# Tuning a nanobody against a Thermoanaerobacteraceae MpsC domain protein

The starting design was a 125-residue nanobody that sat with its three CDR loops against a mostly helical surface. Its target was the Na+-translocating membrane potential-generating system MpsC domain-containing protein from Thermoanaerobacteraceae, possibly just one domain of it. Every structure here was modeled, and every verdict on binding is a prediction drawn from those models rather than a measurement.

Target sequence: MKGMLESKINEEMIKITKEAIGRGAEAAKTRICEDMIIVRLSKSLTHEERQIISTAEGKRLVKELRQLLDEILKPKFTEMIMRLTGCQVVGIYRDINPEKGEYVYLFILDKNLEEDLKSR

Starting nanobody: QVQLVESGGGSVQAGGSLRLSCAASGKTSDINMMGWFRQAPGKEREGVAALYIYLGKTYYADSVKGRFTVSLDNAKNTVYLQMNSLKPEDTALYYCAAAERVPKKPTAFEGYDYWGQGTQVTVSA

Predicted starting complex, target first:
Amino acid sequence: MKGMLESKINEEMIKITKEAIGRGAEAAKTRICEDMIIVRLSKSLTHEERQIISTAEGKRLVKELRQLLDEILKPKFTEMIMRLTGCQVVGIYRDINPEKGEYVYLFILDKNLEEDLKSR
Amino acid sequence: QVQLVESGGGSVQAGGSLRLSCAASGKTSDINMMGWFRQAPGKEREGVAALYIYLGKTYYADSVKGRFTVSLDNAKNTVYLQMNSLKPEDTALYYCAAAERVPKKPTAFEGYDYWGQGTQVTVSA
Repeated sequence: MKGMLESKINEEMIKITKEAIGRGAEAAKTRICEDMIIVRLSKSLTHEERQIISTAEGKRLVKELRQLLDEILKPKFTEMIMRLTGCQVVGIYRDINPEKGEYVYLFILDKNLEEDLKSR
Repeated sequence: QVQLVESGGGSVQAGGSLRLSCAASGKTSDINMMGWFRQAPGKEREGVAALYIYLGKTYYADSVKGRFTVSLDNAKNTVYLQMNSLKPEDTALYYCAAAERVPKKPTAFEGYDYWGQGTQVTVSA
């Protein structure tokens, strides 16, 4: 049942943010659909970020900072997906909404993981 | 670092049943696949059954399909192998194995990182 794997991916995503960049995400929500894994990751703004986020310049700077930190996280997330699924990751799409402290990842796999679940 | 301890081996007559247990300890959260392997005297070690922990998907060698069942008790970090309709050909030393990375071939021993010491199963005609 894919719910256990989705929960394990949530745990690993949060753990990786704590270990790699020091401040862990508060939550992750994962859905496995066909050959895709979709993760919504919540990482609240810091107090300092909250002070500047209301201006256009501040918003841009916070997004740029988080994009740079994500370059550290992305290869670690990708390795974790491959380790837990036994699949290769053939595509990654991501975006960051700095005002909401939200990251969205879409991992494209080399095979349909949902179909593997059904062939028990 | 994960330790695996098998139990439940013994002697039984053909047609009988046994249940093997494999208790896992240590960094068990790093384990994604558990497997059962066996080695008869003079033969190569072969995969018998495997369980993909987070998907619940099971794999079996053709020689045991329909007779053996692998299952997991998450609360006890214990994997079981229920062996029914045992045959003399099932006589072997049975090993529990665990893998951190989901193997390409779940019944191939090369994909497994941790191994128990084994428990003997002997099936009399």

Numbering runs sequentially along each chain, not by an antibody scheme. In CDR1, S29 made a backbone hydrogen bond to target K8. In CDR2, Y52 hydrogen-bonded to the backbone of target L84, Y54 lay against target M4, L5 and K8, and L55 touched target M1, L5 and L117, while K57 reached target D116, S119 and R120. In CDR3, R101 formed a salt bridge with target E79, and V102 made a backbone-to-backbone hydrogen bond with target R83.

All swaps were in the nanobody, each variant being built on the best design so far, called the parent sequence.

## The rim of the site and the target's C-terminal end

Binding-wise, the N32Y/L55W variant was predicted to be impaired. N32 had only grazed target R83 and L84, while L55 had rested on target L5 and L117 and shared a backbone hydrogen bond with M1. The variant could not be placed reliably on the target. Two added aromatic rings may have crowded the interface, though neither could be blamed alone.

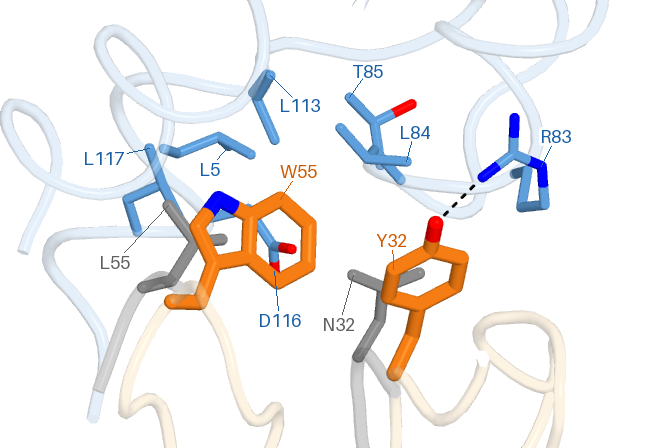
N32Y and L55W near target L5, R83, L84 and L117, with old side chains in gray, new ones in orange and target residues in blue. In every panel, a dashed line is a polar contact in that particular model; only those that persist from model to model count as bonds in the text.

S29W/V102E was compared with the parent sequence, and its predicted binding was judged worse. S29 had hydrogen-bonded to target K8, and V102 had nestled against target T85 and G86. No convincing pose emerged. Tryptophan is far larger than serine, and glutamate brought charge to a spot held by a nonpolar group, so either could have been responsible.

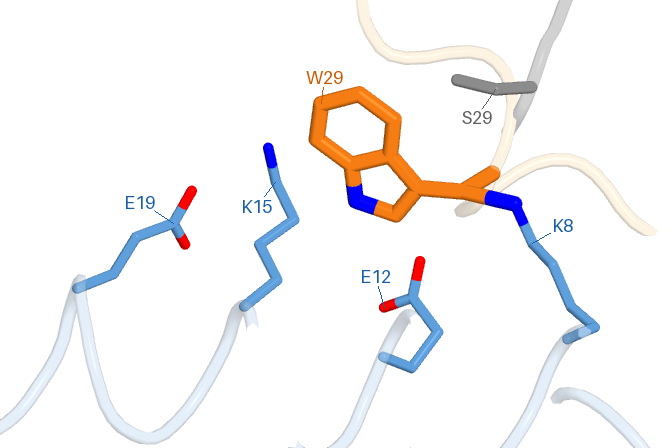
S29W beside target K8, E12, K15 and E19.

K57Y/G111N probably left the nanobody binding much more tightly, according to the model. K57 had hydrogen-bonded to target S119 and the D116 backbone, and had lain along D116 and R120. Tyrosine gave up those bonds but packed against D116, L117 and R120. A ring can cover a leucine and lie along an arginine without bringing a second positive charge near it. Position 111 had no lasting contact either way, which made K57Y the likelier contributor, though it was not tested alone.

The rest of the interface shifted too. D30 gained a salt bridge to target K15, N32 settled on target L84, L55 traded target L5 for T85, and Y52 lost its hydrogen bond. Both swaps entered the parent sequence.

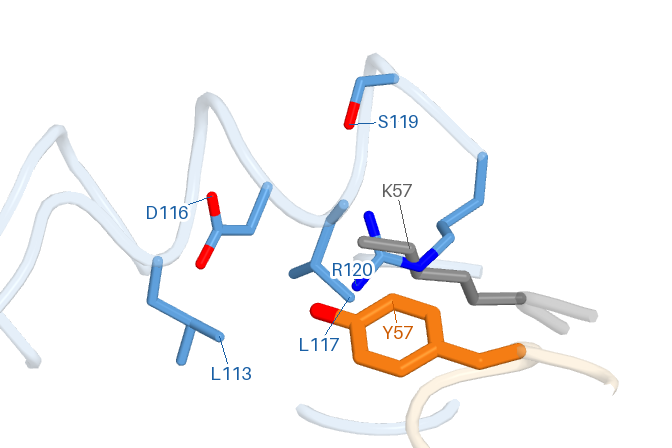
K57Y among target D116, L117, S119 and R120.

Y57Q/E100W was predicted to be strongly unfavorable for binding. Glutamine removed the ring covering target D116, L117 and R120, while tryptophan added bulk where E100 had only brushed target R83. The model found no dependable arrangement, leaving the share of each swap unknown.

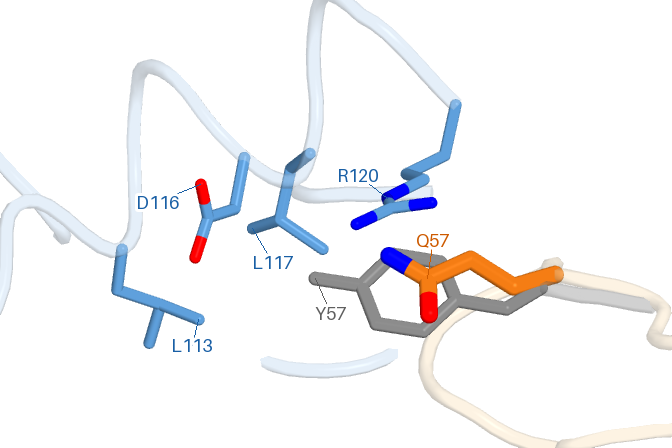
Y57Q next to target L113, D116, L117 and R120.

## The N-terminal helix and the stretch around target L84

With Y54P/V102D made, recognition of the target was expected to deteriorate sharply. Y54 had packed on target L5 and K8, and V102 on target L84, T85 and G86. No trustworthy pose remained. Proline removes the aromatic ring and constrains the loop, while aspartate is costly to shield from water, so both were plausible liabilities.

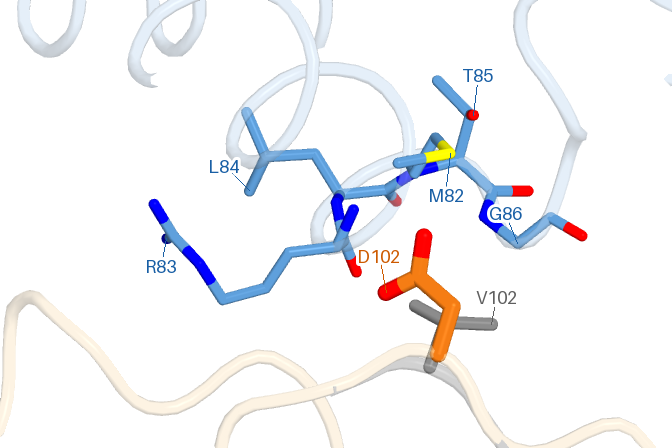
V102D near target R83, L84, T85 and G86, with the variant laid onto the earlier design's pose.

The predicted effect of D30L/Y54L on affinity was severely detrimental. Leucine could not replace the salt bridge from D30 to target K15, and at position 54 it lacked the flat face that tyrosine had offered target L5 and K8. The complex could not be modeled with confidence, so the two losses could not be weighed separately.

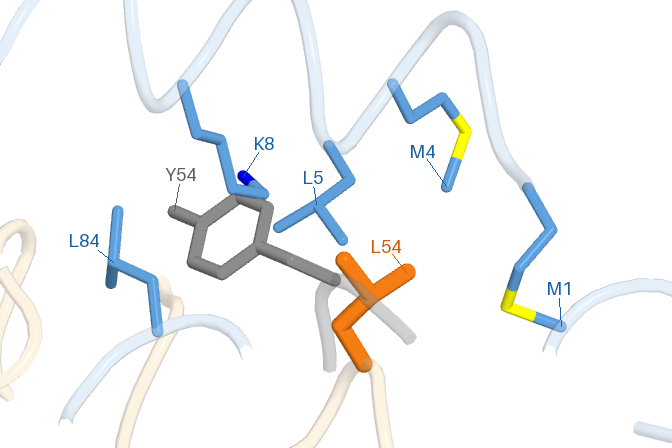
Y54L beside target M4, L5, K8 and L84.

In terms of predicted binding, R101Y/V102T was badly impaired. Y101 still leaned on target R83, but the salt bridge to E79 was gone. T102 hydrogen-bonded to the backbone of target R83 but lacked valine's packing on L84, T85 and G86, despite its similar shape. Farther away, N32 came off target L84, and both L55 and Y57 came off target L117. The changes in CDR3 seemed to loosen the whole interface.

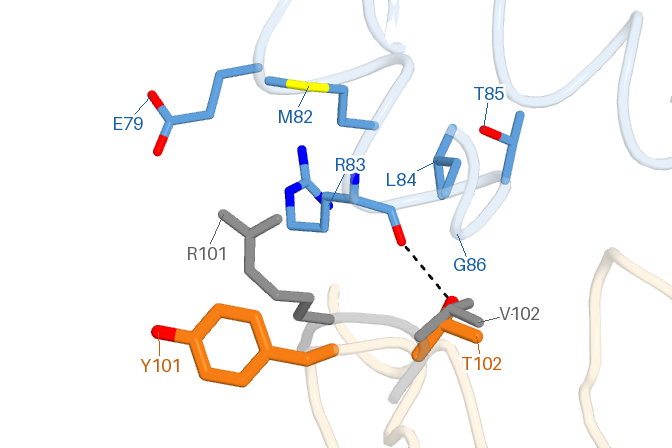
R101Y and V102T against target E79, R83, L84, T85 and G86.

## CDR2 between the two ends of the target chain

Set against the parent sequence, L55M/Y57D was predicted to bind far worse. L55 had touched target T85 and L117, and Y57 had covered target D116, L117 and R120. No clear binding mode survived. Methionine is a fairly mild replacement for leucine, so suspicion fell more on aspartate, which removed the ring and put a negative charge near target D116. That remained an inference.

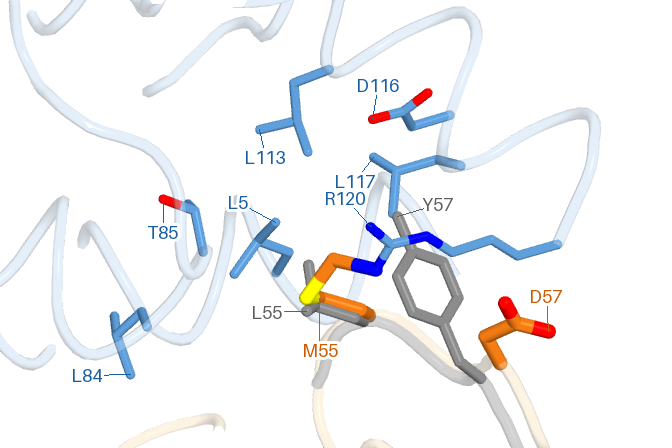
L55M and Y57D near target T85, D116, L117 and R120.

Y54W probably left the nanobody holding the target far less tightly, going by the model. Tyrosine had packed on target L5 and K8, whereas tryptophan packed on M4 and K8 and missed L5. Y57 also lost its contact with target L117. As a lone swap, this suggested that being aromatic was not enough at position 54, and that the larger ring sat differently enough to disturb the loop.

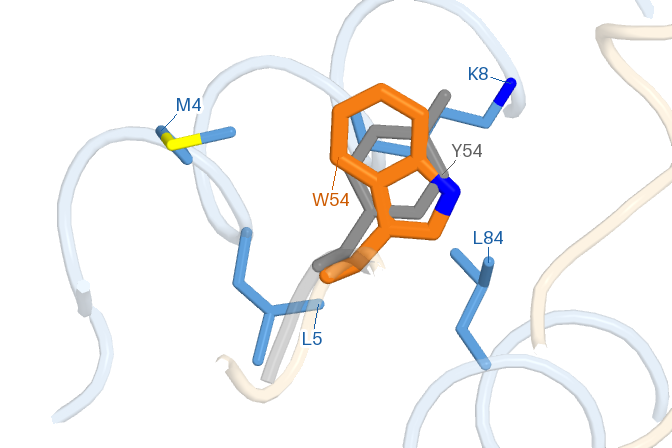
Y54W against target M4, L5, K8 and L84.

Y54N/G56K was computed to be very unfavorable for binding. Asparagine put a short polar group where the ring had met target L5 and K8. Lysine replaced a glycine that only skimmed target M1, and may have restricted the loop's turn. With no credible pose, the cause stayed uncertain.

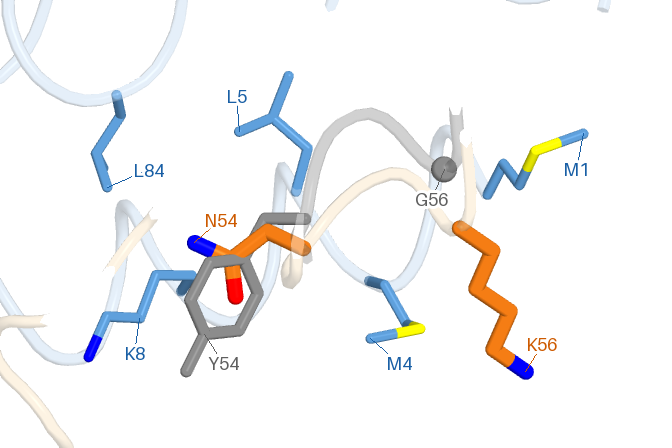
Y54N and G56K near target M1, M4, L5 and K8, with the variant laid onto the earlier design's pose.

## CDR1 and its neighbors over target L84

With N32A made, recognition of the target was predicted to improve. Asparagine had packed on target L84, while alanine made only glancing contact with R83 and L84, and Y54 now reached L84 as well. Removing a polar amide from beside a leucine may have eased the fit and let the tyrosine settle in. N32A was carried into the parent sequence.

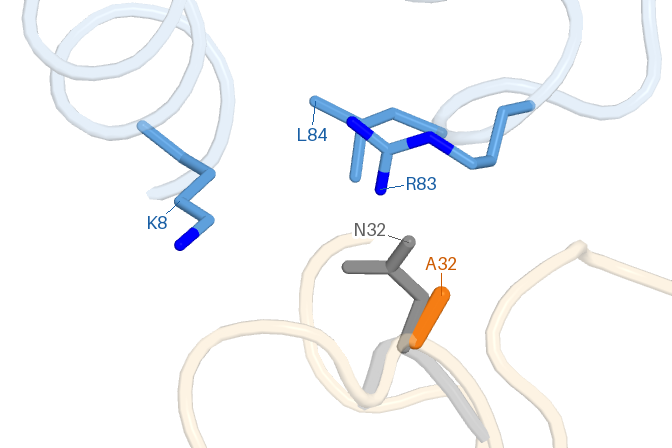
N32A near target K8, R83 and L84.

The expected effect of K27E/Y54W on affinity was detrimental. Position 27 made no persistent contact with either side chain. Y54 had by then been touching target M4, L5, K8 and L84, and tryptophan kept only M4 and K8. This echoed the earlier result for Y54W alone, although a contribution from K27E could not be excluded.

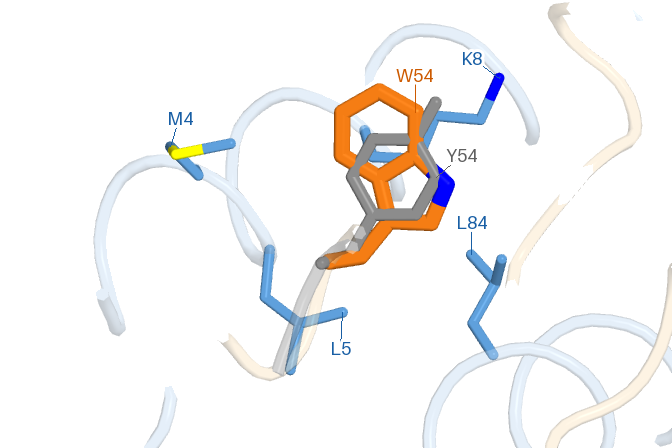
Y54W alongside target M4, L5, K8 and L84.

For binding, M33Q came out impaired in the prediction. Neither methionine nor glutamine held a contact with the target, yet V102 lost its packing on target L84 and T85. M33 may have supported the loops from within the nanobody, but direct contacts did not explain the result.

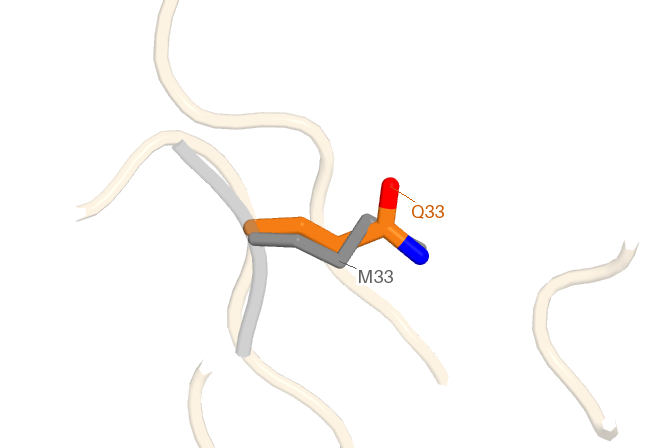
M33Q, with no target residue close enough to be drawn.

## CDR3 and the small site around target R83 to G86

V102Q was weighed against the parent sequence, and its modeled binding was judged far worse. Valine had combined a backbone hydrogen bond to target R83 with packing on L84, T85 and G86. Glutamine, longer and polar, gave no reliable pose. This single swap showed how sensitive the position was, without separating size from polarity.

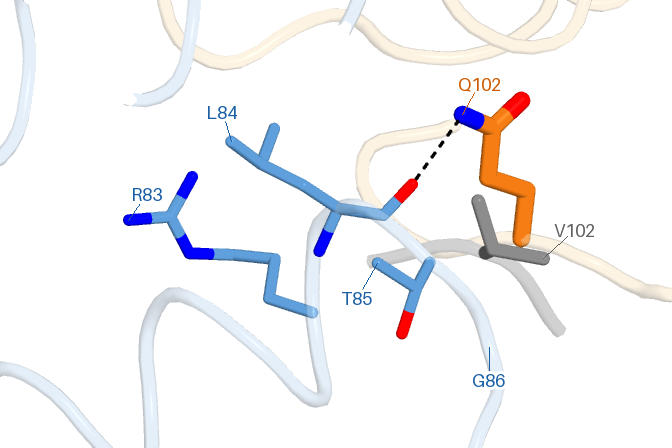
V102Q near target R83, L84, T85 and G86.

V102L, too, probably left the nanobody binding far less tightly in the model. Leucine kept the nonpolar character, yet no convincing complex formed. Valine's compact, beta-branched shape may be what lets the backbone approach target R83. Together with the earlier glutamate, aspartate, threonine and glutamine variants, this pointed to a need for both small size and a nonpolar surface.

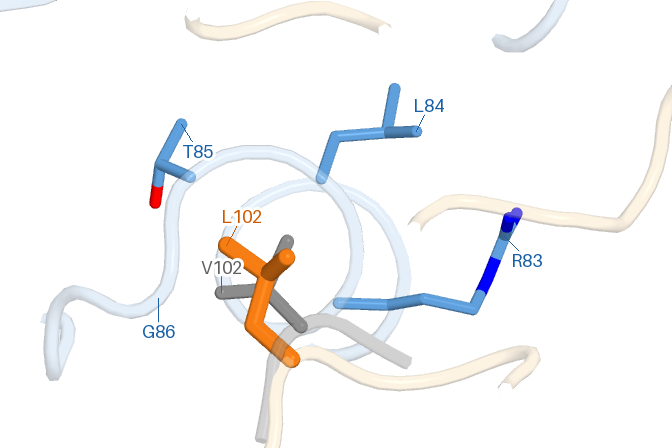
V102L beside target R83, L84, T85 and G86.

A32V/Y52A was predicted to be favorable for binding. Valine packed on target L84, which alanine had merely grazed, plausibly supplying nonpolar contact without asparagine's amide or tyrosine's bulk. Position 52 had no stable contact before or after, though shrinking it may have given the loops room, so credit could not be divided. Y54 came off target L84, and V102 off L84 and T85, which showed that those contacts were dispensable here. Both swaps were kept.

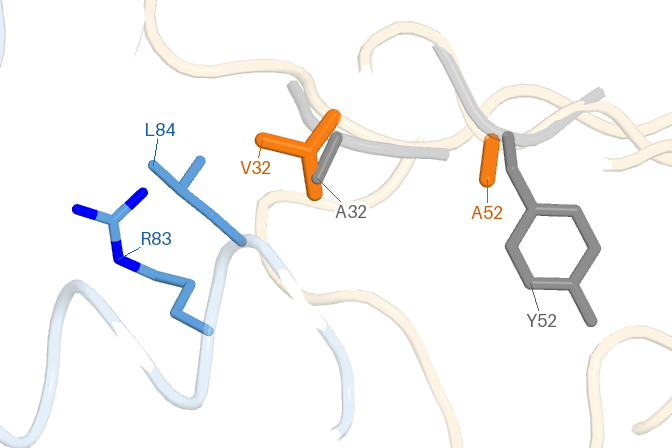
A32V and Y52A near target R83 and L84.

## What the target wants from a binder

The best design overall carried N32V/Y52A/K57Y/G111N relative to the start. It had a confidently modeled interface and was predicted to bind far better.

Best sequence: QVQLVESGGGSVQAGGSLRLSCAASGKTSDIVMMGWFRQAPGKEREGVAALAIYLGYTYYADSVKGRFTVSLDNAKNTVYLQMNSLKPEDTALYYCAAAERVPKKPTAFENYDYWGQGTQVTVSA

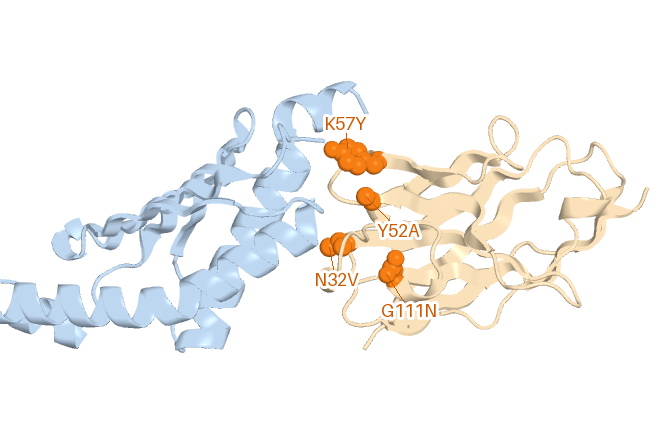
The whole final complex, with the target in pale blue, the nanobody in pale orange and side chains that differ from the start as orange spheres.

The predictions favored tyrosine at nanobody position 54 against target M4, L5 and K8, leucine at 55 against target L5, T85 and L117, and tyrosine at 57 across target D116, L117 and R120. They also favored a small nonpolar residue at 32 beside target L84, and valine at 102, with its backbone bonded to target R83.

Around that core, the best model kept salt bridges from D30 to target K15 and from R101 to target E79, although neither was tested alone and D30 also sat near the like charge of target E12. S29 hydrogen-bonded to target K8, and Y59 to target R120.

The clearest things to avoid were tryptophan at 54, a longer side chain at 102 and glutamine in place of M33. Paired swaps also argued, less directly, against polar or charged groups at 102, giving up the ring at 54 or 57, and adding bulky aromatics at the rim. On these predictions, close fit mattered more than extra hydrophobic bulk.